# Tuning an antibody Fv against a Paenibacillus DUF2384 protein

This site on a DUF2384 domain-containing protein from Paenibacillus poses a problem of mixed chemistry. Its helices and loops place methionine, leucine and proline beside charged side chains, so a binder must cover nonpolar surface without burying polar groups that have no partner. The effects on binding described here were estimated from computed structures, and none was checked by experiment.

Target: MREIYLKEFKEDSWEEMVQLYQELYNEVEPGLRTRVESSGIPEDILRVLLPDMGEYLLTWMEEQVPALGYEKPSDYLKTAEGTRALKSAILRMPR

Starting Fv: VH: EVQLVQSGAEVKKPGSSVKVSCKASGGSSGVYIVSWVRQAPGQGLEWMGAIRTRPGRANYAQKFQGRVTITADESTSTAYMELSSLRSEDTAVYYCARERFPGADSGYWGQGTLVTVSS VL: NFMLTQPHSVSESPGKTVTISCTRSSGDITDAFVQWYQQRPGSAPTTVIYEDSNRSSGVPDRFSGSIDSSSNSASLTISGLKTEDEADYYCQSTDILLGVMVFGGGTKLTVL

Computed backbone of the complex, before any changes:
Amino acid sequence: MREIYLKEFKEDSWEEMVQLYQELYNEVEPGLRTRVESSGIPEDILRVLLPDMGEYLLTWMEEQVPALGYEKPSDYLKTAEGTRALKSAILRMPR
Amino acid sequence: EVQLVQSGAEVKKPGSSVKVSCKASGGSSGVYIVSWVRQAPGQGLEWMGAIRTRPGRANYAQKFQGRVTITADESTSTAYMELSSLRSEDTAVYYCARERFPGADSGYWGQGTLVTVSS
Amino acid sequence: NFMLTQPHSVSESPGKTVTISCTRSSGDITDAFVQWYQQRPGSAPTTVIYEDSNRSSGVPDRFSGSIDSSSNSASLTISGLKTEDEADYYCQSTDILLGVMVFGGGTKLTVL
Repeated sequence: MREIYLKEFKEDSWEEMVQLYQELYNEVEPGLRTRVESSGIPEDILRVLLPDMGEYLLTWMEEQVPALGYEKPSDYLKTAEGTRALKSAILRMPR
Repeated sequence: EVQLVQSGAEVKKPGSSVKVSCKASGGSSGVYIVSWVRQAPGQGLEWMGAIRTRPGRANYAQKFQGRVTITADESTSTAYMELSSLRSEDTAVYYCARERFPGADSGYWGQGTLVTVSS
Repeated sequence: NFMLTQPHSVSESPGKTVTISCTRSSGDITDAFVQWYQQRPGSAPTTVIYEDSNRSSGVPDRFSGSIDSSSNSASLTISGLKTEDEADYYCQSTDILLGVMVFGGGTKLTVL
């Protein structure tokens, strides 16, 4: 799955999604934002996911996700290429 | 196994409102997307809107903006769709569909709720 | 938003293979996952394929989903056709930037 997602990654689309989520992210409860901002998850990924997932985001990072070939999102984040692959997968998921 | 059970059929007069419920049993913890989809007689599927059950944020198809309200009660695993200012063309079977976000499971559909709008 | 175009109807004999197409009008078919739903007359839809190619639980392996970037389309392929496969089939994707689900117009499959 990683190779497919990496090949399909559209950086312009990711940047547009991050911009769209800025207002939604600002509306998230500040205590929650503070807690997740210390998690090690990249800021742009937090911005896109936290408004839709809330605190469940932290649990999901450690789940074996079918759309990721049953790998963990946190394992994708271990490399720059994995991080881009994770962003590509997030772009394709229903919202 | 997940089951989605919807409220029963309703007959409504033009100008009134209807509120349909969709209760889930089973499934795993997580965030779910619950979509509302209607089907007029002899027609295809039409998406009305959806809600994430946590944090409870909803979005709507432009056609229904201002007439539809989608809500969820996490404590009862129930989603609701309310459609106001009913017209005869709103006569349809209304379905809920639920999938686990992000990217975890296939979706499940409720049995449908027939709403008939007649004068 | 974009449209998803399906043929109105397809037919094929028992034991044969049919492919139902789903073409995206603007943007890329790979921008979002594609689902496929089966709806028998008088029944609710059921999910047969989710996330492009994953079969839902209990769906026979003769059902498969695929993506073709060059034609900007998705396909549902049903091999070994059975009379029980006769149904309406809908593809569905998402306009990711708007958060809007888009359904194809549906395809009536007849097994003769």

Binder residues are marked HC (heavy chain) or LC (light chain), and unmarked residues belong to the target. Numbering is sequential along each chain.

Design 1. LC D31E lengthened a CDR-L1 aspartate that formed a salt bridge with target K10. Predicted affinity held steady, so the starting Fv remained the running best. Glutamate kept the bridge and also rested against K10, suggesting that either acid could reach the lysine.

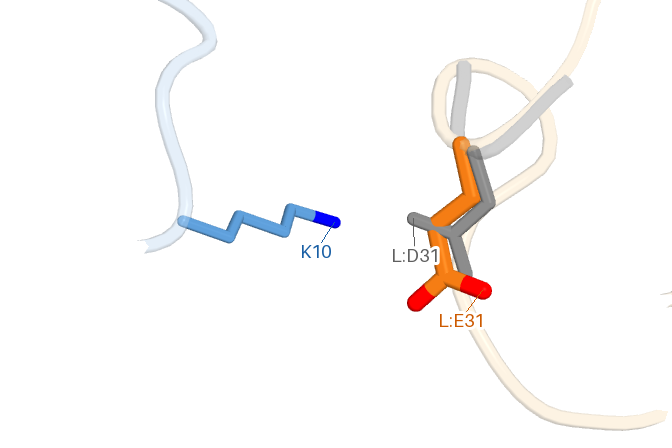
LC D31E is shown near K10, with the old side chain gray, the new one orange and the target blue. Dashes in these pictures mark polar contacts in a single prediction; the text counts only contacts that most of the models share.

Design 2. LC L97F replaced a CDR-L3 leucine that lay against E16 and L20 on a target helix. Predicted affinity rose sharply, and this became the running best. Phenylalanine contacted S13, E16 and M17, probably fitting the helix surface more closely.

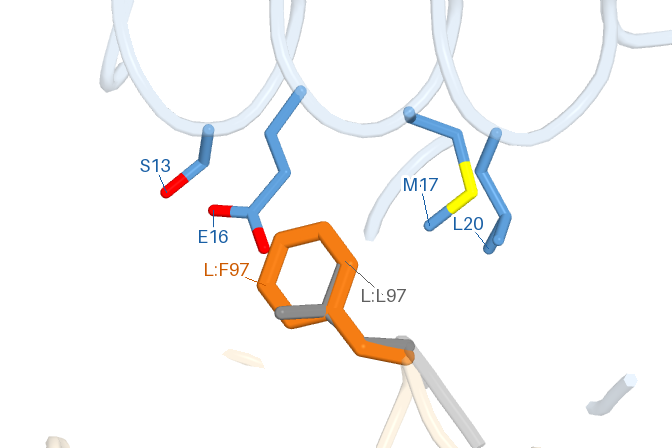
LC L97F is shown with target S13, E16, M17 and L20.

Design 3. HC F101G + LC G99F removed a CDR-H3 ring that touched target D52, M53 and P94, and placed one at a CDR-L3 glycine with no lasting contact. Computed binding was about the same, and neither mutation was kept. HC G101 lost those contacts, while LC F99 met L20, Y21 and R95, so a gain may have offset a loss.

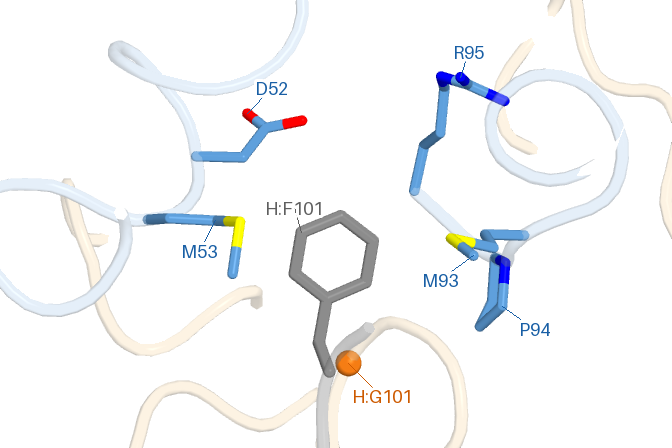
HC F101G is shown with target D52, M53 and P94.

Design 4. HC F101I + LC F97N changed the same CDR-H3 ring along with the one covering S13, E16 and M17. The pair was expected to reduce affinity and was dropped. Isoleucine touched P94 and R95, and asparagine only L20. Poorer nonpolar coverage at either position could have been responsible.

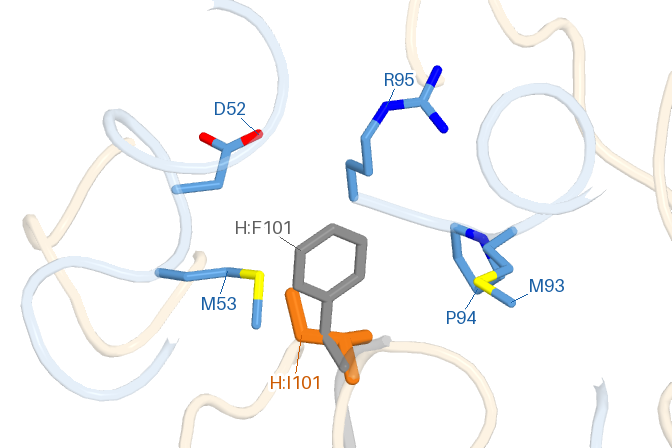
HC F101I appears beside target D52, M53, P94 and R95.

Design 5. HC V31W + LC F97N enlarged a CDR-H1 valine touching M53 and Y56 and again replaced the ring on the helix. Computed binding went down steeply. Tryptophan added contact with target D52, but asparagine found no stable partner, HC F101 left P94 and LC I96 left M17. Uncovering the helix probably hurt, though the tryptophan may have contributed.

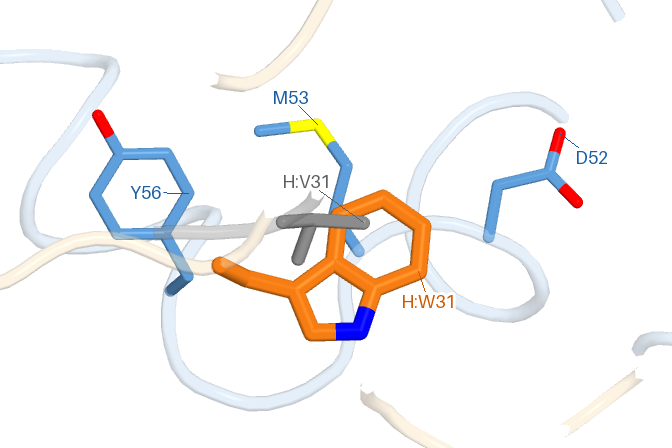
HC V31W is shown with target D52, M53 and Y56.

Design 6. HC R52W + LC D28E altered a CDR-H2 arginine, which paired with target D52 and hydrogen-bonded to the R95 backbone, and a CDR-L1 aspartate paired with K10. Predicted affinity fell. Glutamate preserved its salt bridge, whereas tryptophan kept only the packing, and HC F101 lost contact with target D52 and P94. Losing the arginine was the likelier cause, although it was not changed alone.

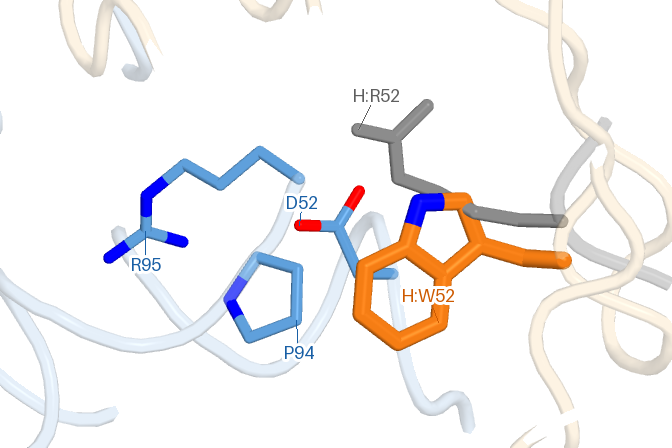
HC R52W appears with target D52, P94 and R95.

Design 7. LC F97V shrank the side chain spanning S13, E16 and M17. This was predicted to diminish binding greatly. Valine only grazed E16 and L20, apparently too short to cover the helix despite being nonpolar.

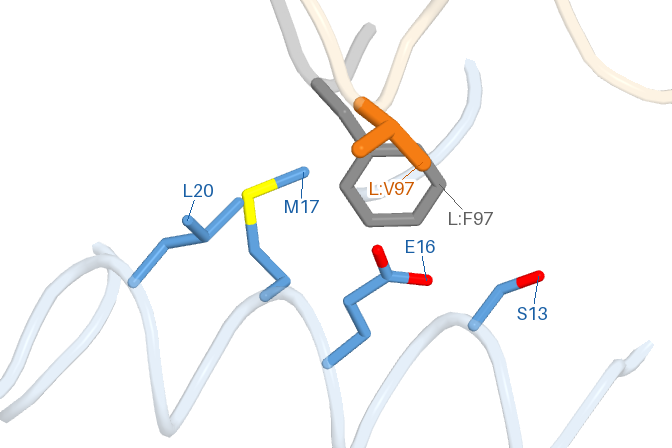
LC F97V is shown beside target S13, E16, M17 and L20.

Design 8. LC G99S added a small polar side chain where glycine had no persistent target contact. Predicted affinity hardly moved, and glycine stayed. Serine merely brushed R95, presumably too lightly to matter.

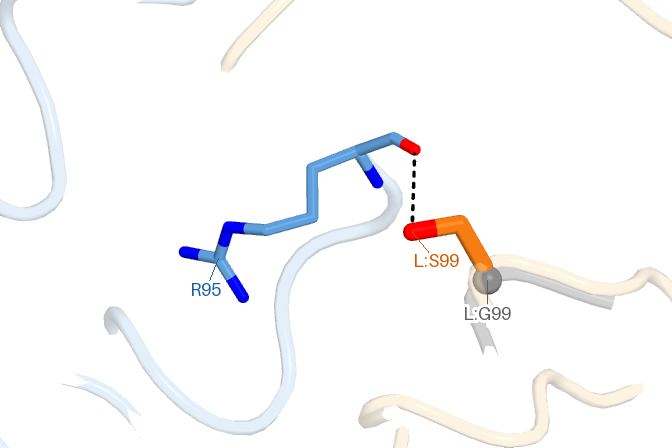
LC G99S appears near target R95.

Design 9. LC I96N + LC M101Y changed two CDR-L3 residues, an isoleucine against M17 and L91 and a methionine with no regular target contact. The pair was expected to enhance affinity and joined LC L97F in the running best. Asparagine hydrogen-bonded to the backbone of L91, R92 and M93, and tyrosine settled against P94. HC N59 also bonded to the R95 backbone, while HC R57 left L24. An amide suits exposed backbone and an aromatic ring suits proline, so either mutation or both may have helped.

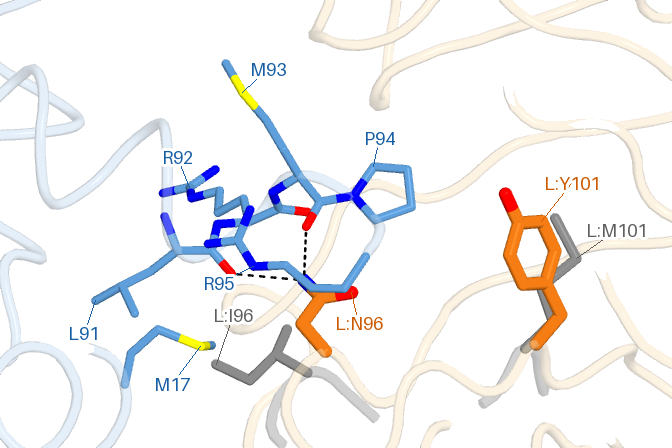
LC I96N + LC M101Y is shown with target M17, L91, R92, M93 and P94.

Design 10. LC E51V replaced a CDR-L2 glutamate that skimmed P66 and A67. Computed binding stayed level, and the mutation was not kept. Valine sat against A67 and contacts formed elsewhere with P94 and R95, but HC P102 left M93 and HC G103 lost its backbone hydrogen bond to A67. These shifts may have cancelled.

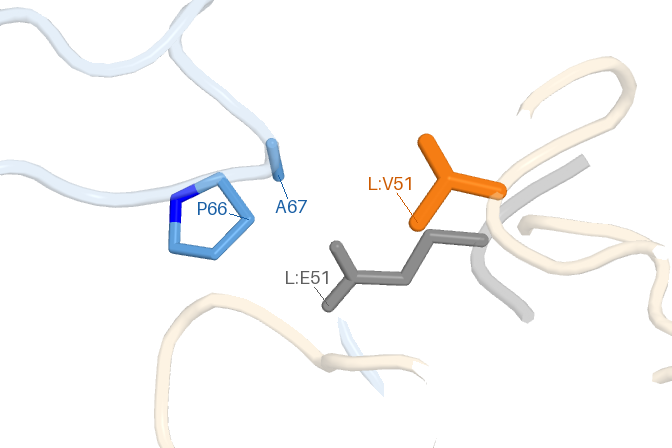
LC E51V appears with target P66 and A67.

Design 11. LC F97I exchanged the ring over S13, E16 and M17 for a branched aliphatic group. Predicted affinity was essentially unchanged, and phenylalanine stayed. Isoleucine leaned on L20, so an aromatic ring seemed dispensable here. The contacts did not explain why leucine had fared so much worse, though the surrounding loop had since changed.

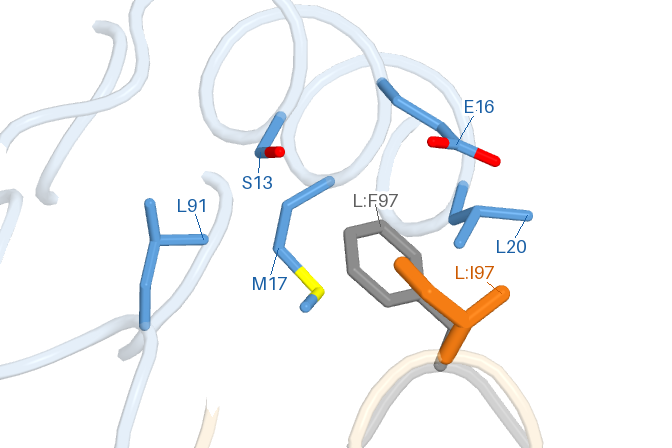
LC F97I is shown with target S13, E16, M17 and L20.

Design 12. LC N96L removed the amide bonded to the backbone of L91, R92 and M93. Predicted affinity fell sharply. Leucine touched R92, M93 and P94, but its side chain could form no hydrogen bonds, and the HC N59 bond to R95 also disappeared. Since leucine is not much larger than asparagine, this single mutation pointed to a need for polar pairing with the backbone.

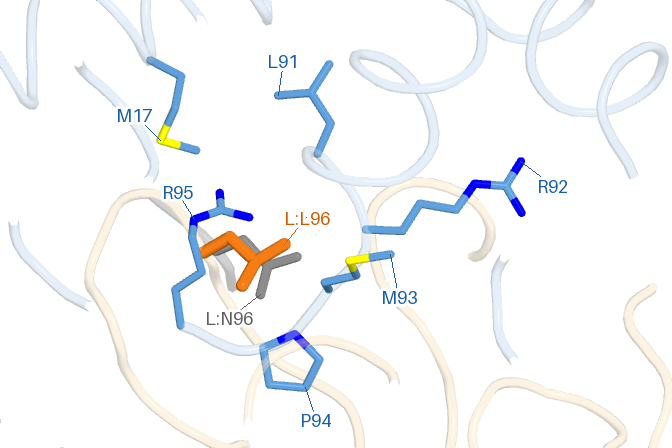
LC N96L appears beside target L91, R92, M93 and P94.

Design 13. LC D31I + LC Y101K replaced an acid paired with K10 and the ring on P94. Together they were predicted to diminish binding severely. Isoleucine touched K10 without a salt bridge, and lysine scarcely reached P94. Either loss could have mattered, as could the added positive charge near R95.

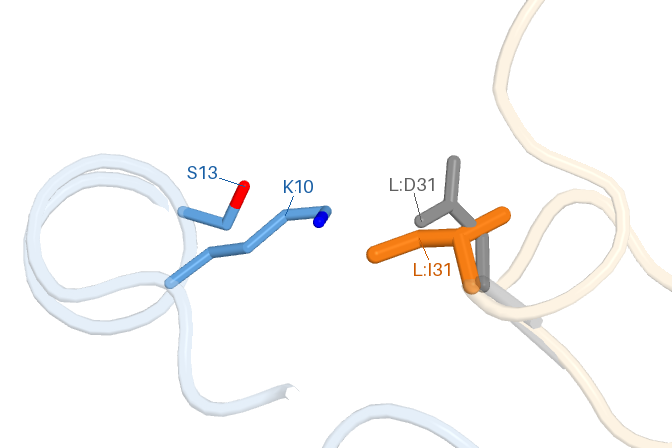
LC D31I is shown with target K10 and S13.

Design 14. LC T30Y + LC D31E changed a CDR-L1 threonine, which touched E8 and bonded to R92 through its own backbone, and the neighbouring aspartate paired with K10. Computed binding was comparable, and neither was retained. Tyrosine kept the threonine's contacts, while glutamate left K10 for faint contact with L91 and R92. A new hydrogen bond between the LC A32 backbone and R92 may have compensated.

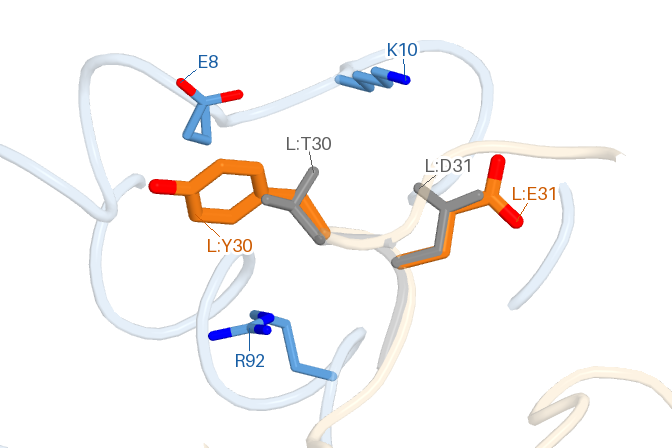
LC T30Y + LC D31E appears with target E8, K10 and R92.

Design 15. HC R57H replaced a CDR-H2 arginine that formed a salt bridge with target D52. Predicted affinity showed no clear change, and arginine stayed. Histidine lost the bridge and only grazed L24, suggesting that this charge pair had contributed little.

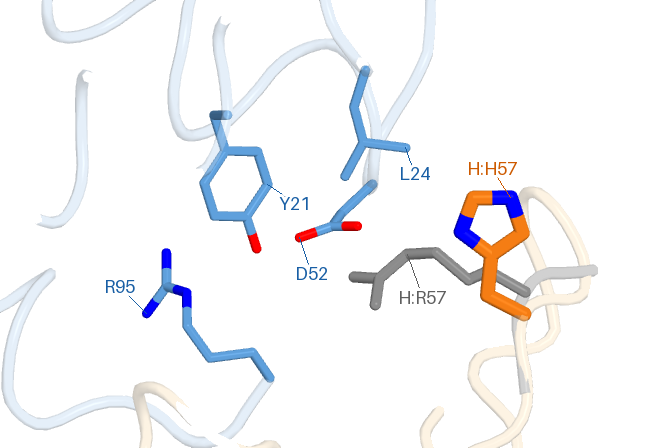
HC R57H is shown with target Y21, L24, D52 and R95.

Design 16. LC T30Q lengthened the residue contacting E8 and R92. Computed binding remained similar, leaving the running best unchanged. Glutamine kept both contacts and added a hydrogen bond to E8, which perhaps only replaced one with water.

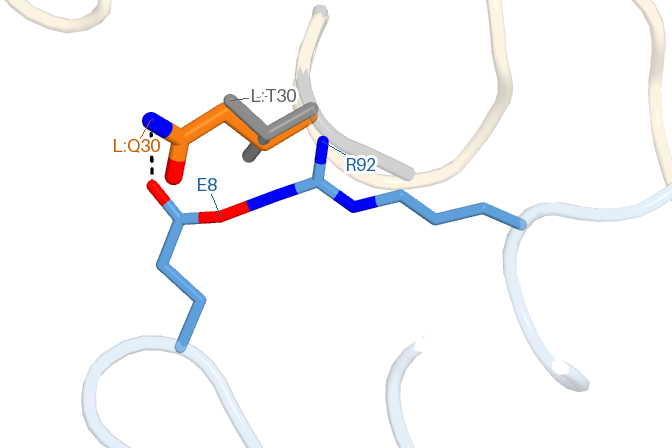
LC T30Q appears beside target E8 and R92.

Design 17. HC P55S replaced a CDR-H2 proline in marginal contact with target P51 and D52. It was predicted to boost binding and entered the running best. Serine sat against target D52 and hydrogen-bonded to it. HC R57 gained a hydrogen bond to Y21 and contact with L24, and HC F101 reached R95, although HC N59 lost its bond there. The hydroxyl probably suited the carboxylate, and removing proline may have let the loop settle.

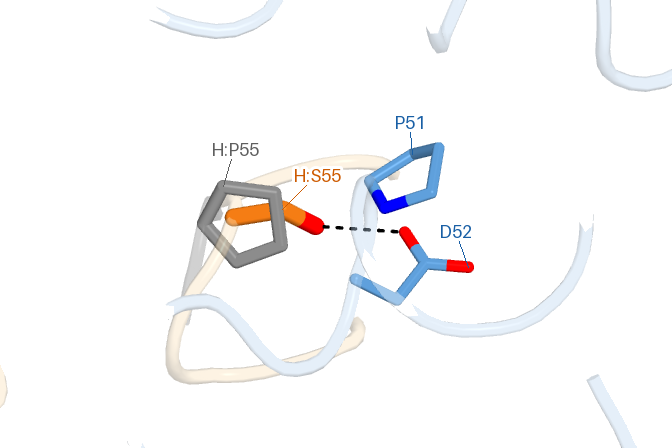
HC P55S is shown with target P51 and D52.

Design 18. LC Y50V shortened a framework tyrosine that lightly touched P66 and Y70. Predicted affinity stayed about level, and the mutation was not adopted. Valine made no lasting contact, while HC D105 met P66 and LC F33 met Y5. The position appeared peripheral.

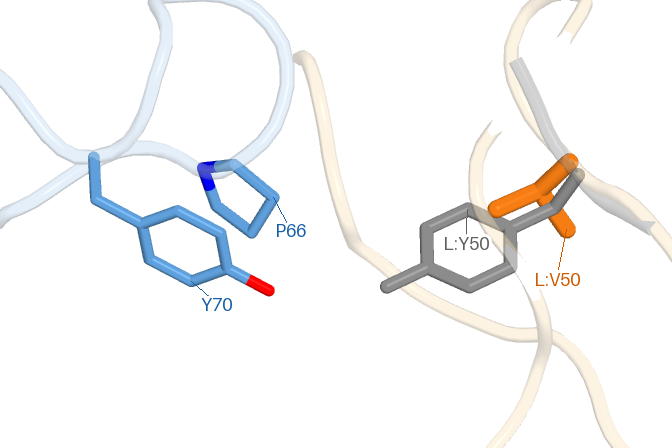
LC Y50V appears with target P66 and Y70.

Design 17 was the best overall. It carried HC P55S + LC I96N + LC L97F + LC M101Y, with a confidently modelled interface and predicted binding far better than that of the starting Fv.

Final Fv: VH: EVQLVQSGAEVKKPGSSVKVSCKASGGSSGVYIVSWVRQAPGQGLEWMGAIRTRSGRANYAQKFQGRVTITADESTSTAYMELSSLRSEDTAVYYCARERFPGADSGYWGQGTLVTVSS VL: NFMLTQPHSVSESPGKTVTISCTRSSGDITDAFVQWYQQRPGSAPTTVIYEDSNRSSGVPDRFSGSIDSSSNSASLTISGLKTEDEADYYCQSTDNFLGVYVFGGGTKLTVL

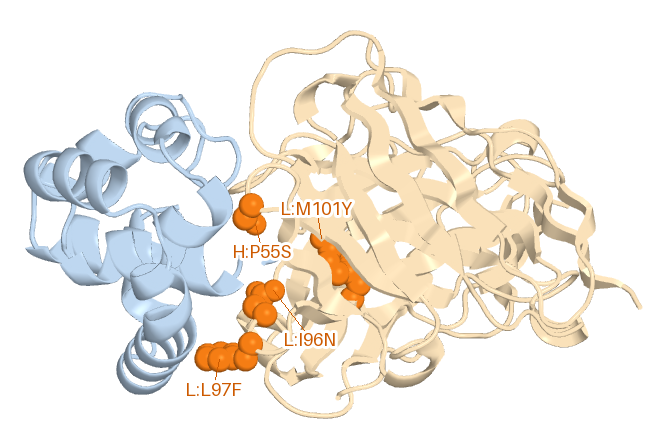
The final complex is shown with the target pale blue, the binder pale orange and the mutated side chains as orange spheres.

For this target, the predictions favor a CDR-L3 that matches different chemistries at adjacent positions. LC 96 is best served by asparagine, which pairs with the backbone of L91, R92 and M93. LC 97 calls for a well-fitting nonpolar group on the helix from S13 to L20, with phenylalanine preferred to leucine and isoleucine comparable to phenylalanine where tried. Tyrosine at LC 101, over P94, is plausibly useful, though its effect was never isolated.

Around target D52, the predictions favor serine at HC 55 and probably arginine at HC 52. The modelled interface also rests on HC V31, HC F101 and HC P102 around M53, HC R100 at Y56 and E63, LC F33 and LC D52 at R92, and acids at LC 28 and LC 31 near K10. The changes to avoid are leucine at LC 96, small or polar residues at LC 97, and isoleucine at LC 31 combined with lysine at LC 101. Extra contacts from LC 30 or LC 51 offered no clear predicted benefit.